Biochemist: Which surface does this nanobody cover on its target, a YCII-related domain-containing protein from Actinomycetes? Here are the sequences, each numbered sequentially rather than by an antibody scheme.

Target: MTARFAYFYLMGADTARIRSSARAHAEHWRTLALADYLGGPFGDRSGGLITFRADDVRDAERMVASDPFFLEGLLDSWTLKEWAVDGAPG

Starting nanobody: QVKLEESGGGSVQTGGSLRLTCAASGRTSSIYATGWFRQAPGKEREFVSGIFPDPGAAGYADSVKGRFTISRDNAKNTVDLQMNSLKPEDTAIYYCAAMLRLSNIRKAENYDYWGQGTQVTVSS

Here is the predicted structure of the unmutated complex.
Amino acid sequence: MTARFAYFYLMGADTARIRSSARAHAEHWRTLALADYLGGPFGDRSGGLITFRADDVRDAERMVASDPFFLEGLLDSWTLKEWAVDGAPG
Amino acid sequence: QVKLEESGGGSVQTGGSLRLTCAASGRTSSIYATGWFRQAPGKEREFVSGIFPDPGAAGYADSVKGRFTISRDNAKNTVDLQMNSLKPEDTAIYYCAAMLRLSNIRKAENYDYWGQGTQVTVSS
Repeated sequence: MTARFAYFYLMGADTARIRSSARAHAEHWRTLALADYLGGPFGDRSGGLITFRADDVRDAERMVASDPFFLEGLLDSWTLKEWAVDGAPG
Repeated sequence: QVKLEESGGGSVQTGGSLRLTCAASGRTSSIYATGWFRQAPGKEREFVSGIFPDPGAAGYADSVKGRFTISRDNAKNTVDLQMNSLKPEDTAIYYCAAMLRLSNIRKAENYDYWGQGTQVTVSS
């Protein structure tokens, strides 16, 4: 049985390094091919939300640790939570 | 709980290489990341490199990227820093550190355990 996770992050101030890392960030999540994946930047591009299934919190943490945005220290803040979805839409 | 011991420091000429090893003992299963920091006389401690040993993702300071390589050996509970193309500005005490919770590997305040340090001296 897998669980759902929500990974919310806000970008830091180093816009040049953020811009140069954005493709690697997207490629990281694309290649993981996670079940029930929905992800992308916020409309104002201040950060992003990524939701997905993983086996447990440790598994989800390993995915976050390998994200270029996280690994390169480009985030102002981040949160990763197991998400108990109430009344999942069809 | 976690003990860290650095080895491999020494003196080399500009352009030389050294390999540092950080050996971890104790409750090593609790380690989320291992980092290398350095401190030159009169300067603040700075991030050099860090690795999340599972799954092996590594980060580097811009000043060492392309010259230094961090690697892990999970069987030996060691993390190595291969330092190539050394320059006089790499002269410093190098510290190994262990992080017990997922956090930004580039910030020293996120590391819970520290080694005693090993001197690296690069002469002209």

Structural biologist: A mostly helical face, with hydrophobic V64, A65, F70, L71 and the strand residue W78 bordered by charged R17, R58, E61, R62 and E72. The nanobody brings Y32 from CDR1, F52, D54, P55 and A57 from CDR2, L102 and R106 from CDR3, and framework K65. All structures and binding effects here come from computation, not measurement.

Biochemist: Take the starting design as the incumbent, with every substitution made in the nanobody. Is A57->E/L102->P a better binder, a worse one, or equivalent?

Structural biologist: Far worse, by prediction. A57 lies against target S66 and L71, and L102 against target E61, V64, A65, F70 and W78. The mutant cannot be placed reliably. A charge beside leucine or a proline constraining CDR3 could each be responsible.

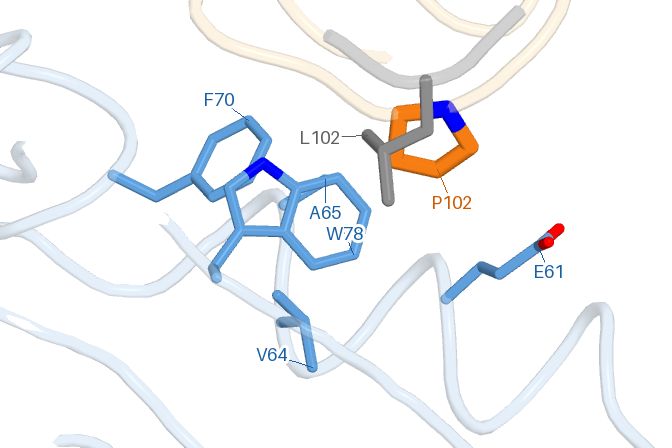
L102->P beside target E61, V64, A65, F70 and W78, with the old side chain gray, the new one orange and target residues blue. Each close-up shows one of several predicted models, with close polar atoms joined by dashes; the discussion ignores those that don't recur across predictions.

Biochemist: Up, down or flat: what does P55->A/L102->V do to binding?

Structural biologist: Predicted binding goes sharply down. Alanine gives up proline's contact with target R62, and valine keeps only target E61 and F70, apparently too short to fill the site. Binder F52 also loses target F70, although binder I31 gains a backbone hydrogen bond to target R58.

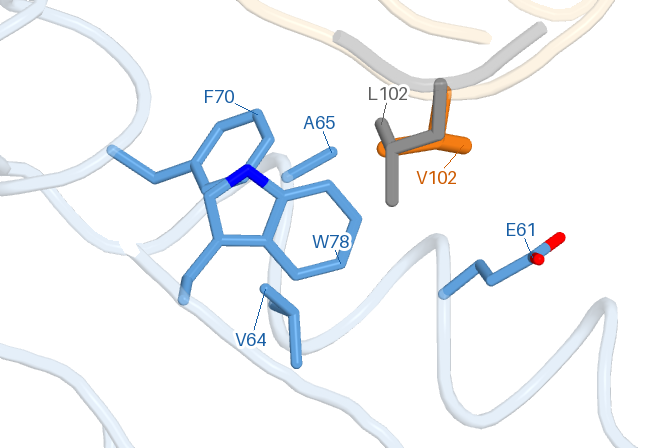
L102->V with target E61, V64, A65, F70 and W78.

Biochemist: Would you expect L102->N/N104->Y to help engagement?

Structural biologist: No, it should hinder it badly, and no dependable complex emerges. Asparagine puts a polar amide into leucine's largely hydrophobic site, while tyrosine adds bulk where N104 only grazes target F70 and G73.

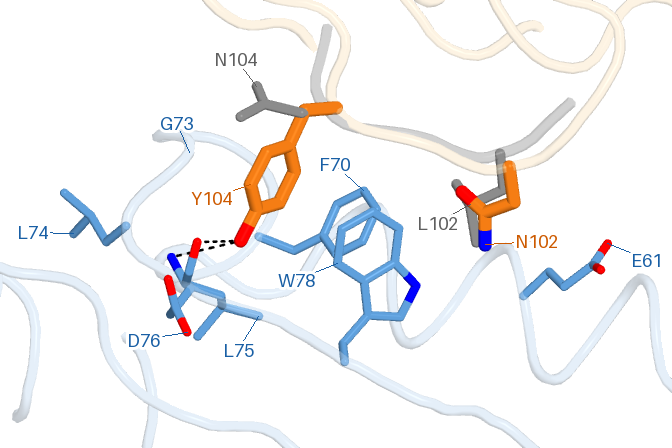
L102->N/N104->Y with target E61, F70, G73, L74, L75, D76 and W78.

Biochemist: Is P55->G/R106->D a poorer binder than the incumbent?

Structural biologist: Yes, predicted to be much poorer, with its placement uncertain. R106 forms a salt bridge with target E72 and hydrogen bonds to the backbone of target L71 and E72. Aspartate would face that glutamate with a like charge, and glycine may loosen CDR2.

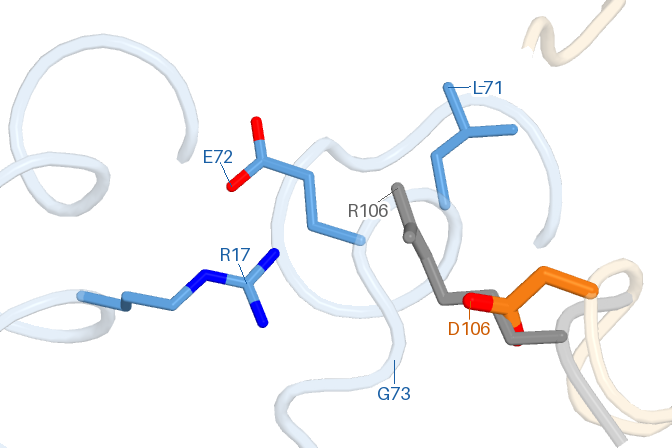
R106->D with target R17, L71, E72 and G73.

Biochemist: How do you rate S103->R/R106->Y?

Structural biologist: As a far worse binder in the prediction, which finds no convincing arrangement. S103 just brushes target F70 and W78, so arginine might crowd them, and tyrosine cannot keep the salt bridge to target E72.

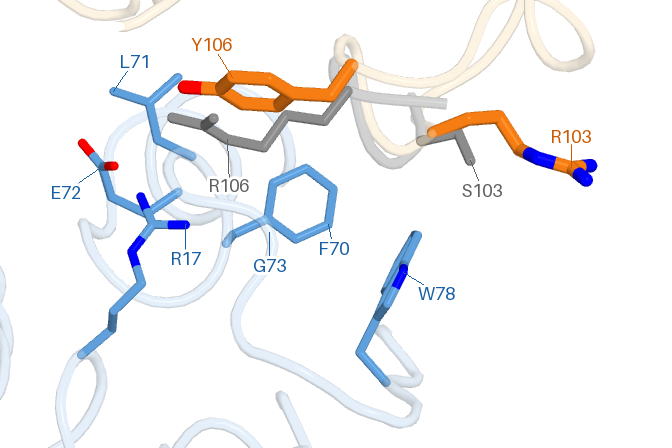
S103->R/R106->Y with target R17, F70, L71, E72, G73 and W78.

Biochemist: Which way does F52->L/D54->Q move binding?

Structural biologist: Steeply down, as computed. F52 covers target A65, F70 and L71, but leucine misses F70. Glutamine trades the salt bridge with target R62 for a hydrogen bond to target S66. Binder Y32 also loses its hydrogen bond to target E61, and binder D62 comes near the like charge of target E72.

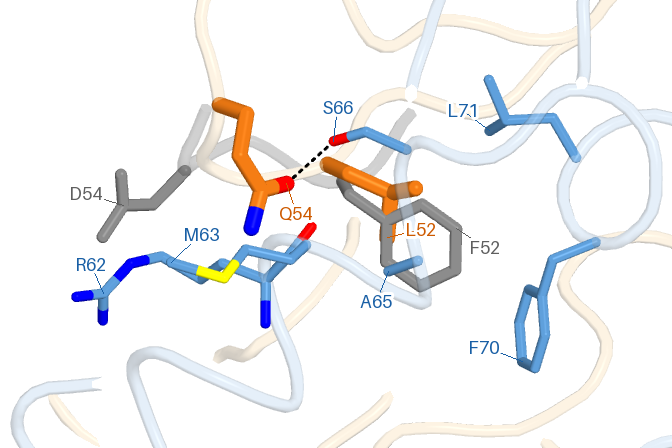
F52->L/D54->Q with target R62, M63, A65, S66, F70 and L71.

Biochemist: Should F52->D/R106->Y help the nanobody engage?

Structural biologist: No, it should be a severe hindrance. The model cannot settle on a binding position. A carboxylate replaces the ring over the target's hydrophobic patch, probably a costly burial, and the salt bridge from 106 is again impossible.

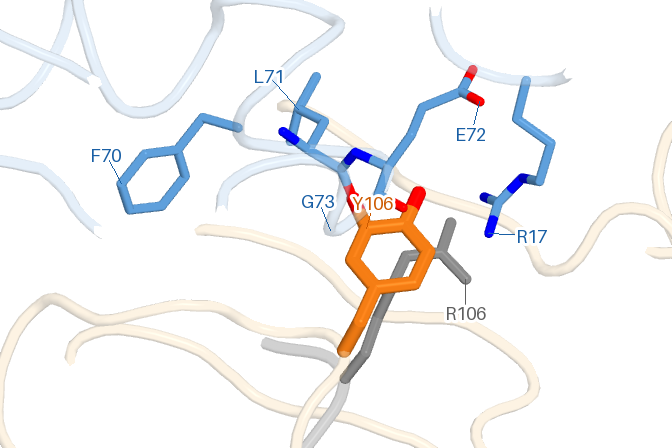
R106->Y with target R17, F70, L71, E72 and G73.

Biochemist: Does A57->I/A58->P bind more poorly than the incumbent?

Structural biologist: Yes, it is predicted to be poorer. Isoleucine meets target S66 and L71 just as alanine does, and binder position 58 still only skims L71. The contacts don't explain the loss.

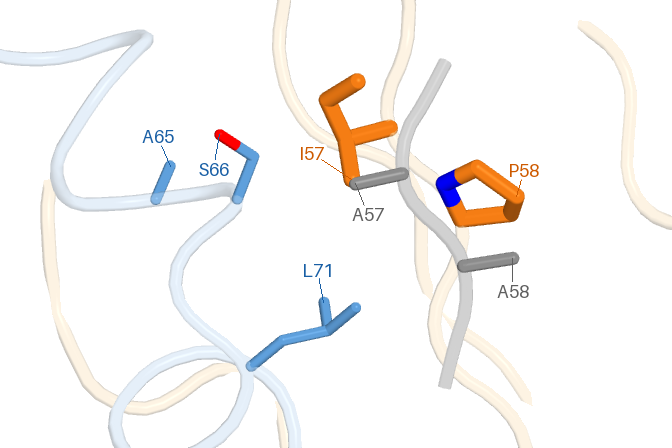
A57->I/A58->P with target A65, S66 and L71.

Biochemist: Evaluate F52->W/G59->A: better, worse or equivalent?

Structural biologist: Much worse, the prediction says. Yet tryptophan keeps phenylalanine's partners and adds a hydrogen bond to the target A65 backbone, and alanine meets target L71 more fully than glycine. Perhaps the extra bulk strains the fit; added contacts need not mean improvement.

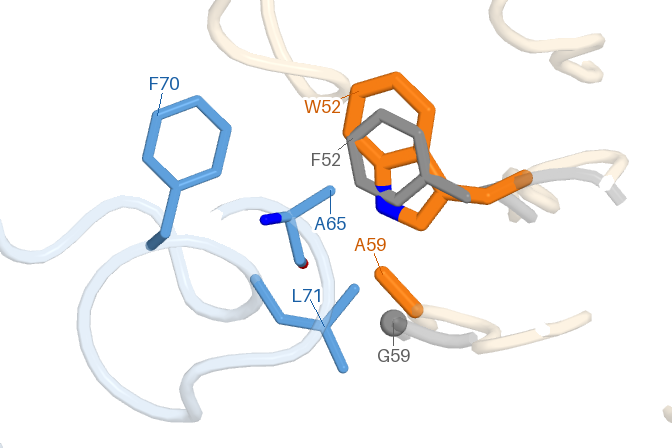
F52->W/G59->A with target A65, F70 and L71.

Biochemist: Up, down or flat for F52->W/P55->Q?

Structural biologist: Far down in the model. Tryptophan makes the same backbone hydrogen bond but loses target L71, and glutamine finds no lasting partner where proline rests against target R62.

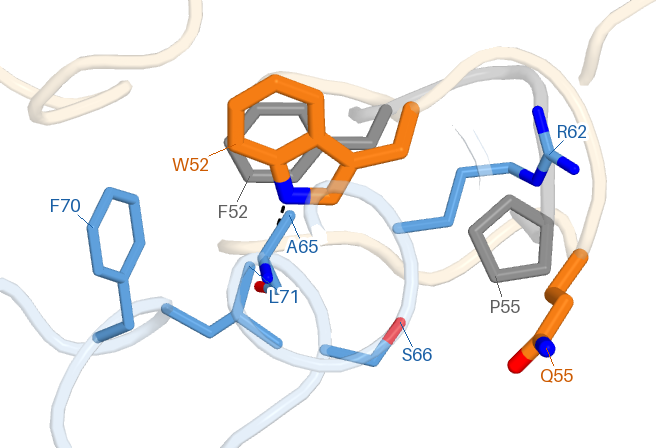
F52->W/P55->Q with target R62, A65, S66, F70 and L71.

Biochemist: Would you expect S29->D/S103->N to help?

Structural biologist: Yes, it should help, and this mutant becomes the incumbent. The contacts don't show why. In CDR1, S29's faint touch on target R58 disappears, N103 only brushes target F70 and W78 as serine does, and binder D54 loses its salt bridge to target R62.

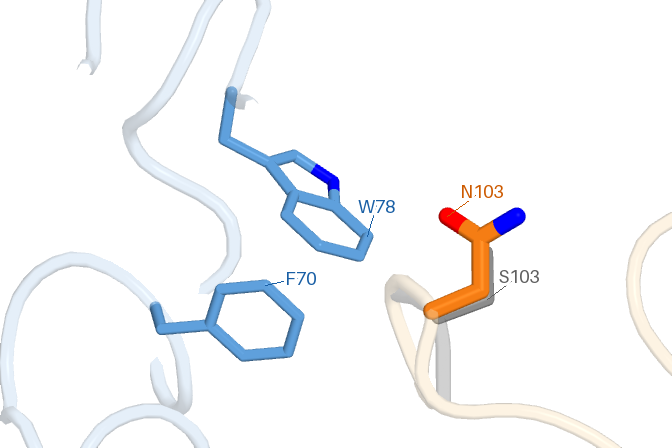
S103->N with target F70 and W78.

Biochemist: Is A57->L/I105->A poorer than this new incumbent?

Structural biologist: Yes, far poorer by prediction, with no trustworthy placement. Leucine may be too large where A57 meets target S66. I105 has only a glancing contact with target L71, but trimming it might unsettle CDR3.

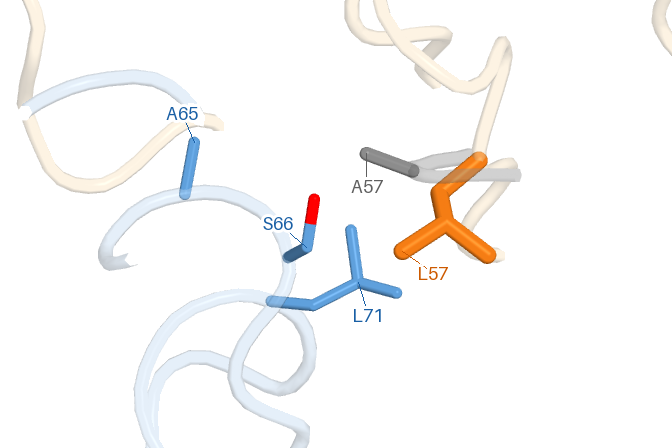
A57->L with target A65, S66 and L71.

Biochemist: What is the verdict on A57->I/N104->A?

Structural biologist: A far worse binder, as modelled. Isoleucine adds target L71 to the S66 contact, and alanine at 104 loses a marginal touch on target G73. Such small shifts don't account for the drop, though enlarging 57 is a recurring suspect.

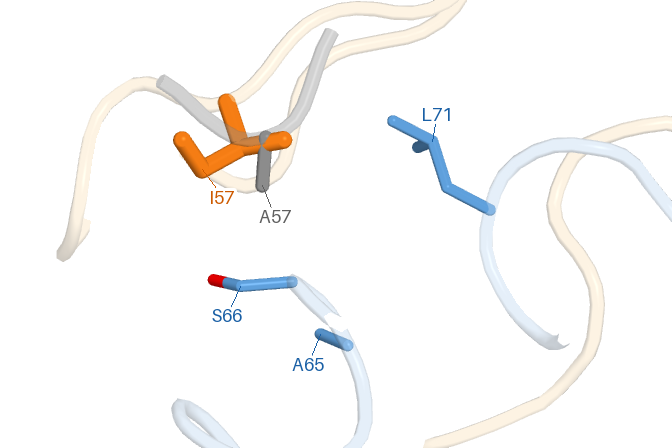
A57->I with target A65, S66 and L71.

Biochemist: Does binding rise, fall or hold with N104->R/I105->N?

Structural biologist: It is predicted to fall sharply, and the complex is left undefined. The original residues sit lightly against target F70, G73 and L71. A long cation and a polar amide may suit that nonpolar edge badly, or reshape the loop.

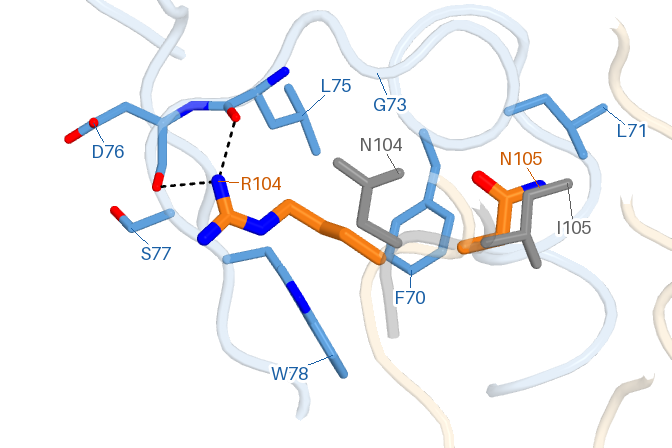
N104->R/I105->N with target F70, L71, G73, L75, D76, S77 and W78.

Biochemist: Would P53->L/R106->H improve engagement?

Structural biologist: Yes, it should, and both substitutions join the incumbent. Histidine gives up the salt bridge to target E72 but keeps both backbone hydrogen bonds, lies against target E72 and G73, and removes the like charge near target R17. Position 53 has no lasting contact before or after, yet binder D54 and P55 regain target R62, salt bridge included. Either loop could supply the gain.

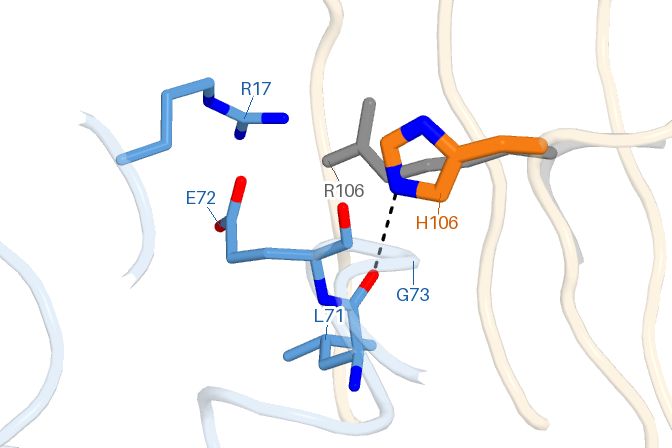
R106->H with target R17, L71, E72 and G73.

Biochemist: Is A58->S/H106->S a poorer binder than that?

Structural biologist: Yes, much poorer in the calculation. Binder position 58 stays marginal beside target L71. Serine at 106 seems too short for histidine's backbone hydrogen bonds and merely grazes target G73. The incumbent's salt bridge from framework D62 to target R17 also goes.

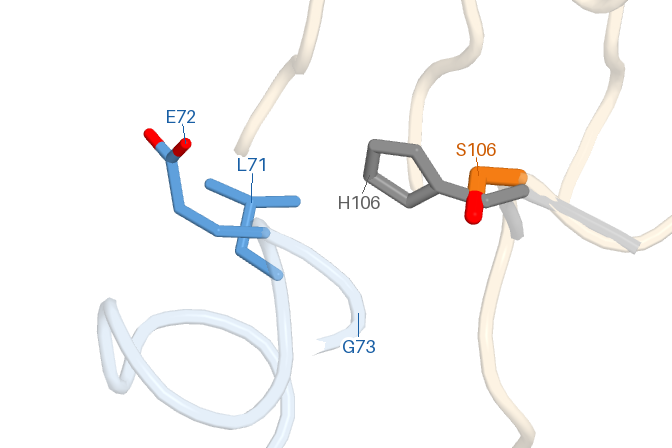
H106->S with target L71, E72 and G73.

Biochemist: Better, worse or equivalent: Y32->M/P55->Y?

Structural biologist: Predicted worse. Y32 hydrogen bonds to target R58 and E61, whereas methionine just reaches E61. Tyrosine at 55 extends proline's R62 contact to target A65 and S66 and bonds to the backbone of R62 and S66, but that apparently cannot compensate.

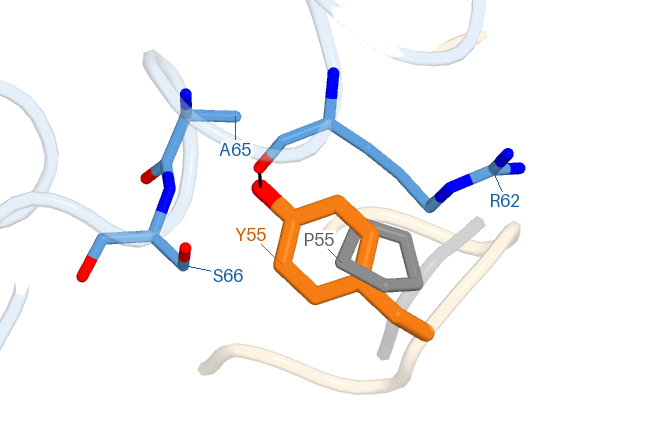
P55->Y with target R62, A65 and S66.

Biochemist: Up, down or flat with A57->V/G59->M?

Structural biologist: Well down, by computation. Valine keeps alanine's partners. Methionine spreads over target L71 and E72, where glycine hardly reaches L71, and binder H106 loses both backbone hydrogen bonds and its E72 contact. The methionine may be displacing it.

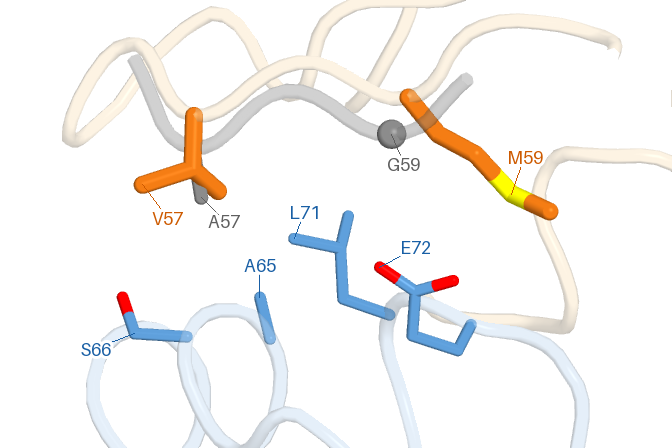
A57->V/G59->M with target A65, S66, L71 and E72.

Biochemist: Would you expect L102->F/N104->S to help?

Structural biologist: Yes, it should help, and it takes over as incumbent. Phenylalanine keeps all of leucine's partners and plausibly fills the space by target F70 and W78 better, while serine only skims F70. The gain belongs to the pair, and comes despite binder Y32 losing target E61 and binder K65 losing its salt bridge to target E72.

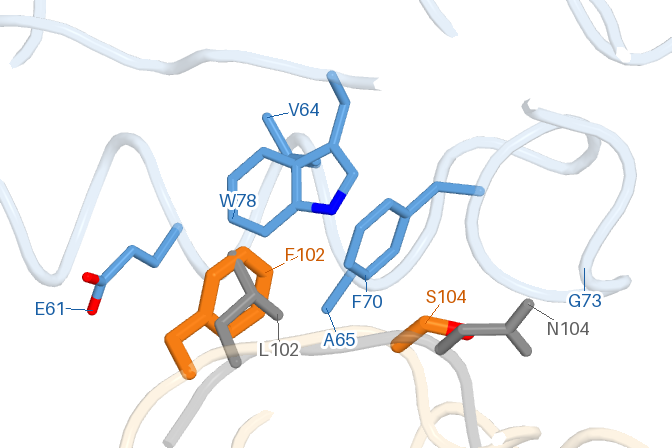
L102->F/N104->S with target E61, V64, A65, F70, G73 and W78.

Biochemist: Which design is best overall?

Structural biologist: That one, carrying S29->D/P53->L/L102->F/S103->N/N104->S/R106->H. It is predicted to bind far better than the start, with a confidently modelled interface.

Final nanobody: QVKLEESGGGSVQTGGSLRLTCAASGRTDSIYATGWFRQAPGKEREFVSGIFLDPGAAGYADSVKGRFTISRDNAKNTVDLQMNSLKPEDTAIYYCAAMLRFNSIHKAENYDYWGQGTQVTVSS

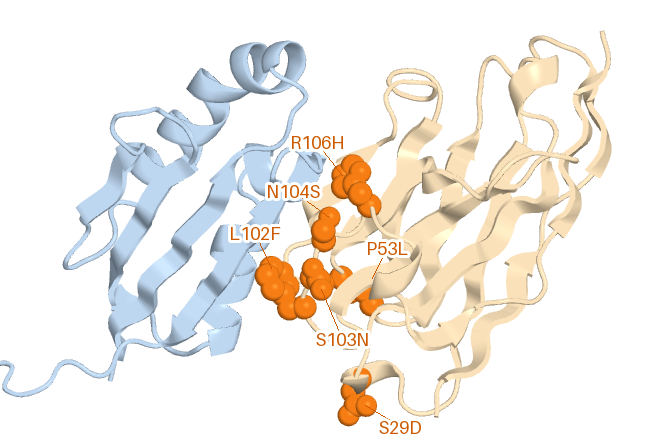
The whole final complex, with the target pale blue, the nanobody pale orange and side chains that differ from the start as orange spheres.

Biochemist: So what does this target want from a binder?

Structural biologist: The predictions favor a large hydrophobic side chain at binder 102, against target V64, A65, F70 and W78, and phenylalanine at 52 over target A65, F70 and L71. At 106 they favor a donor that reaches the target backbone around L71 to G73; histidine serves without the salt bridge to E72.

Around that core, the best model has binder D54 and P55 at target R62, binder D62 paired with target R17, binder Y32 against target R58, and binder N103 hydrogen bonded to target W78.

They favor keeping binder 57 and 59 small and 104 compact. They disfavor proline, valine or asparagine at 102, leucine, aspartate or tryptophan at 52, aspartate, tyrosine or serine at 106, and replacing P55. Because every mutant changes two residues, each of these preferences is an inference from pairs.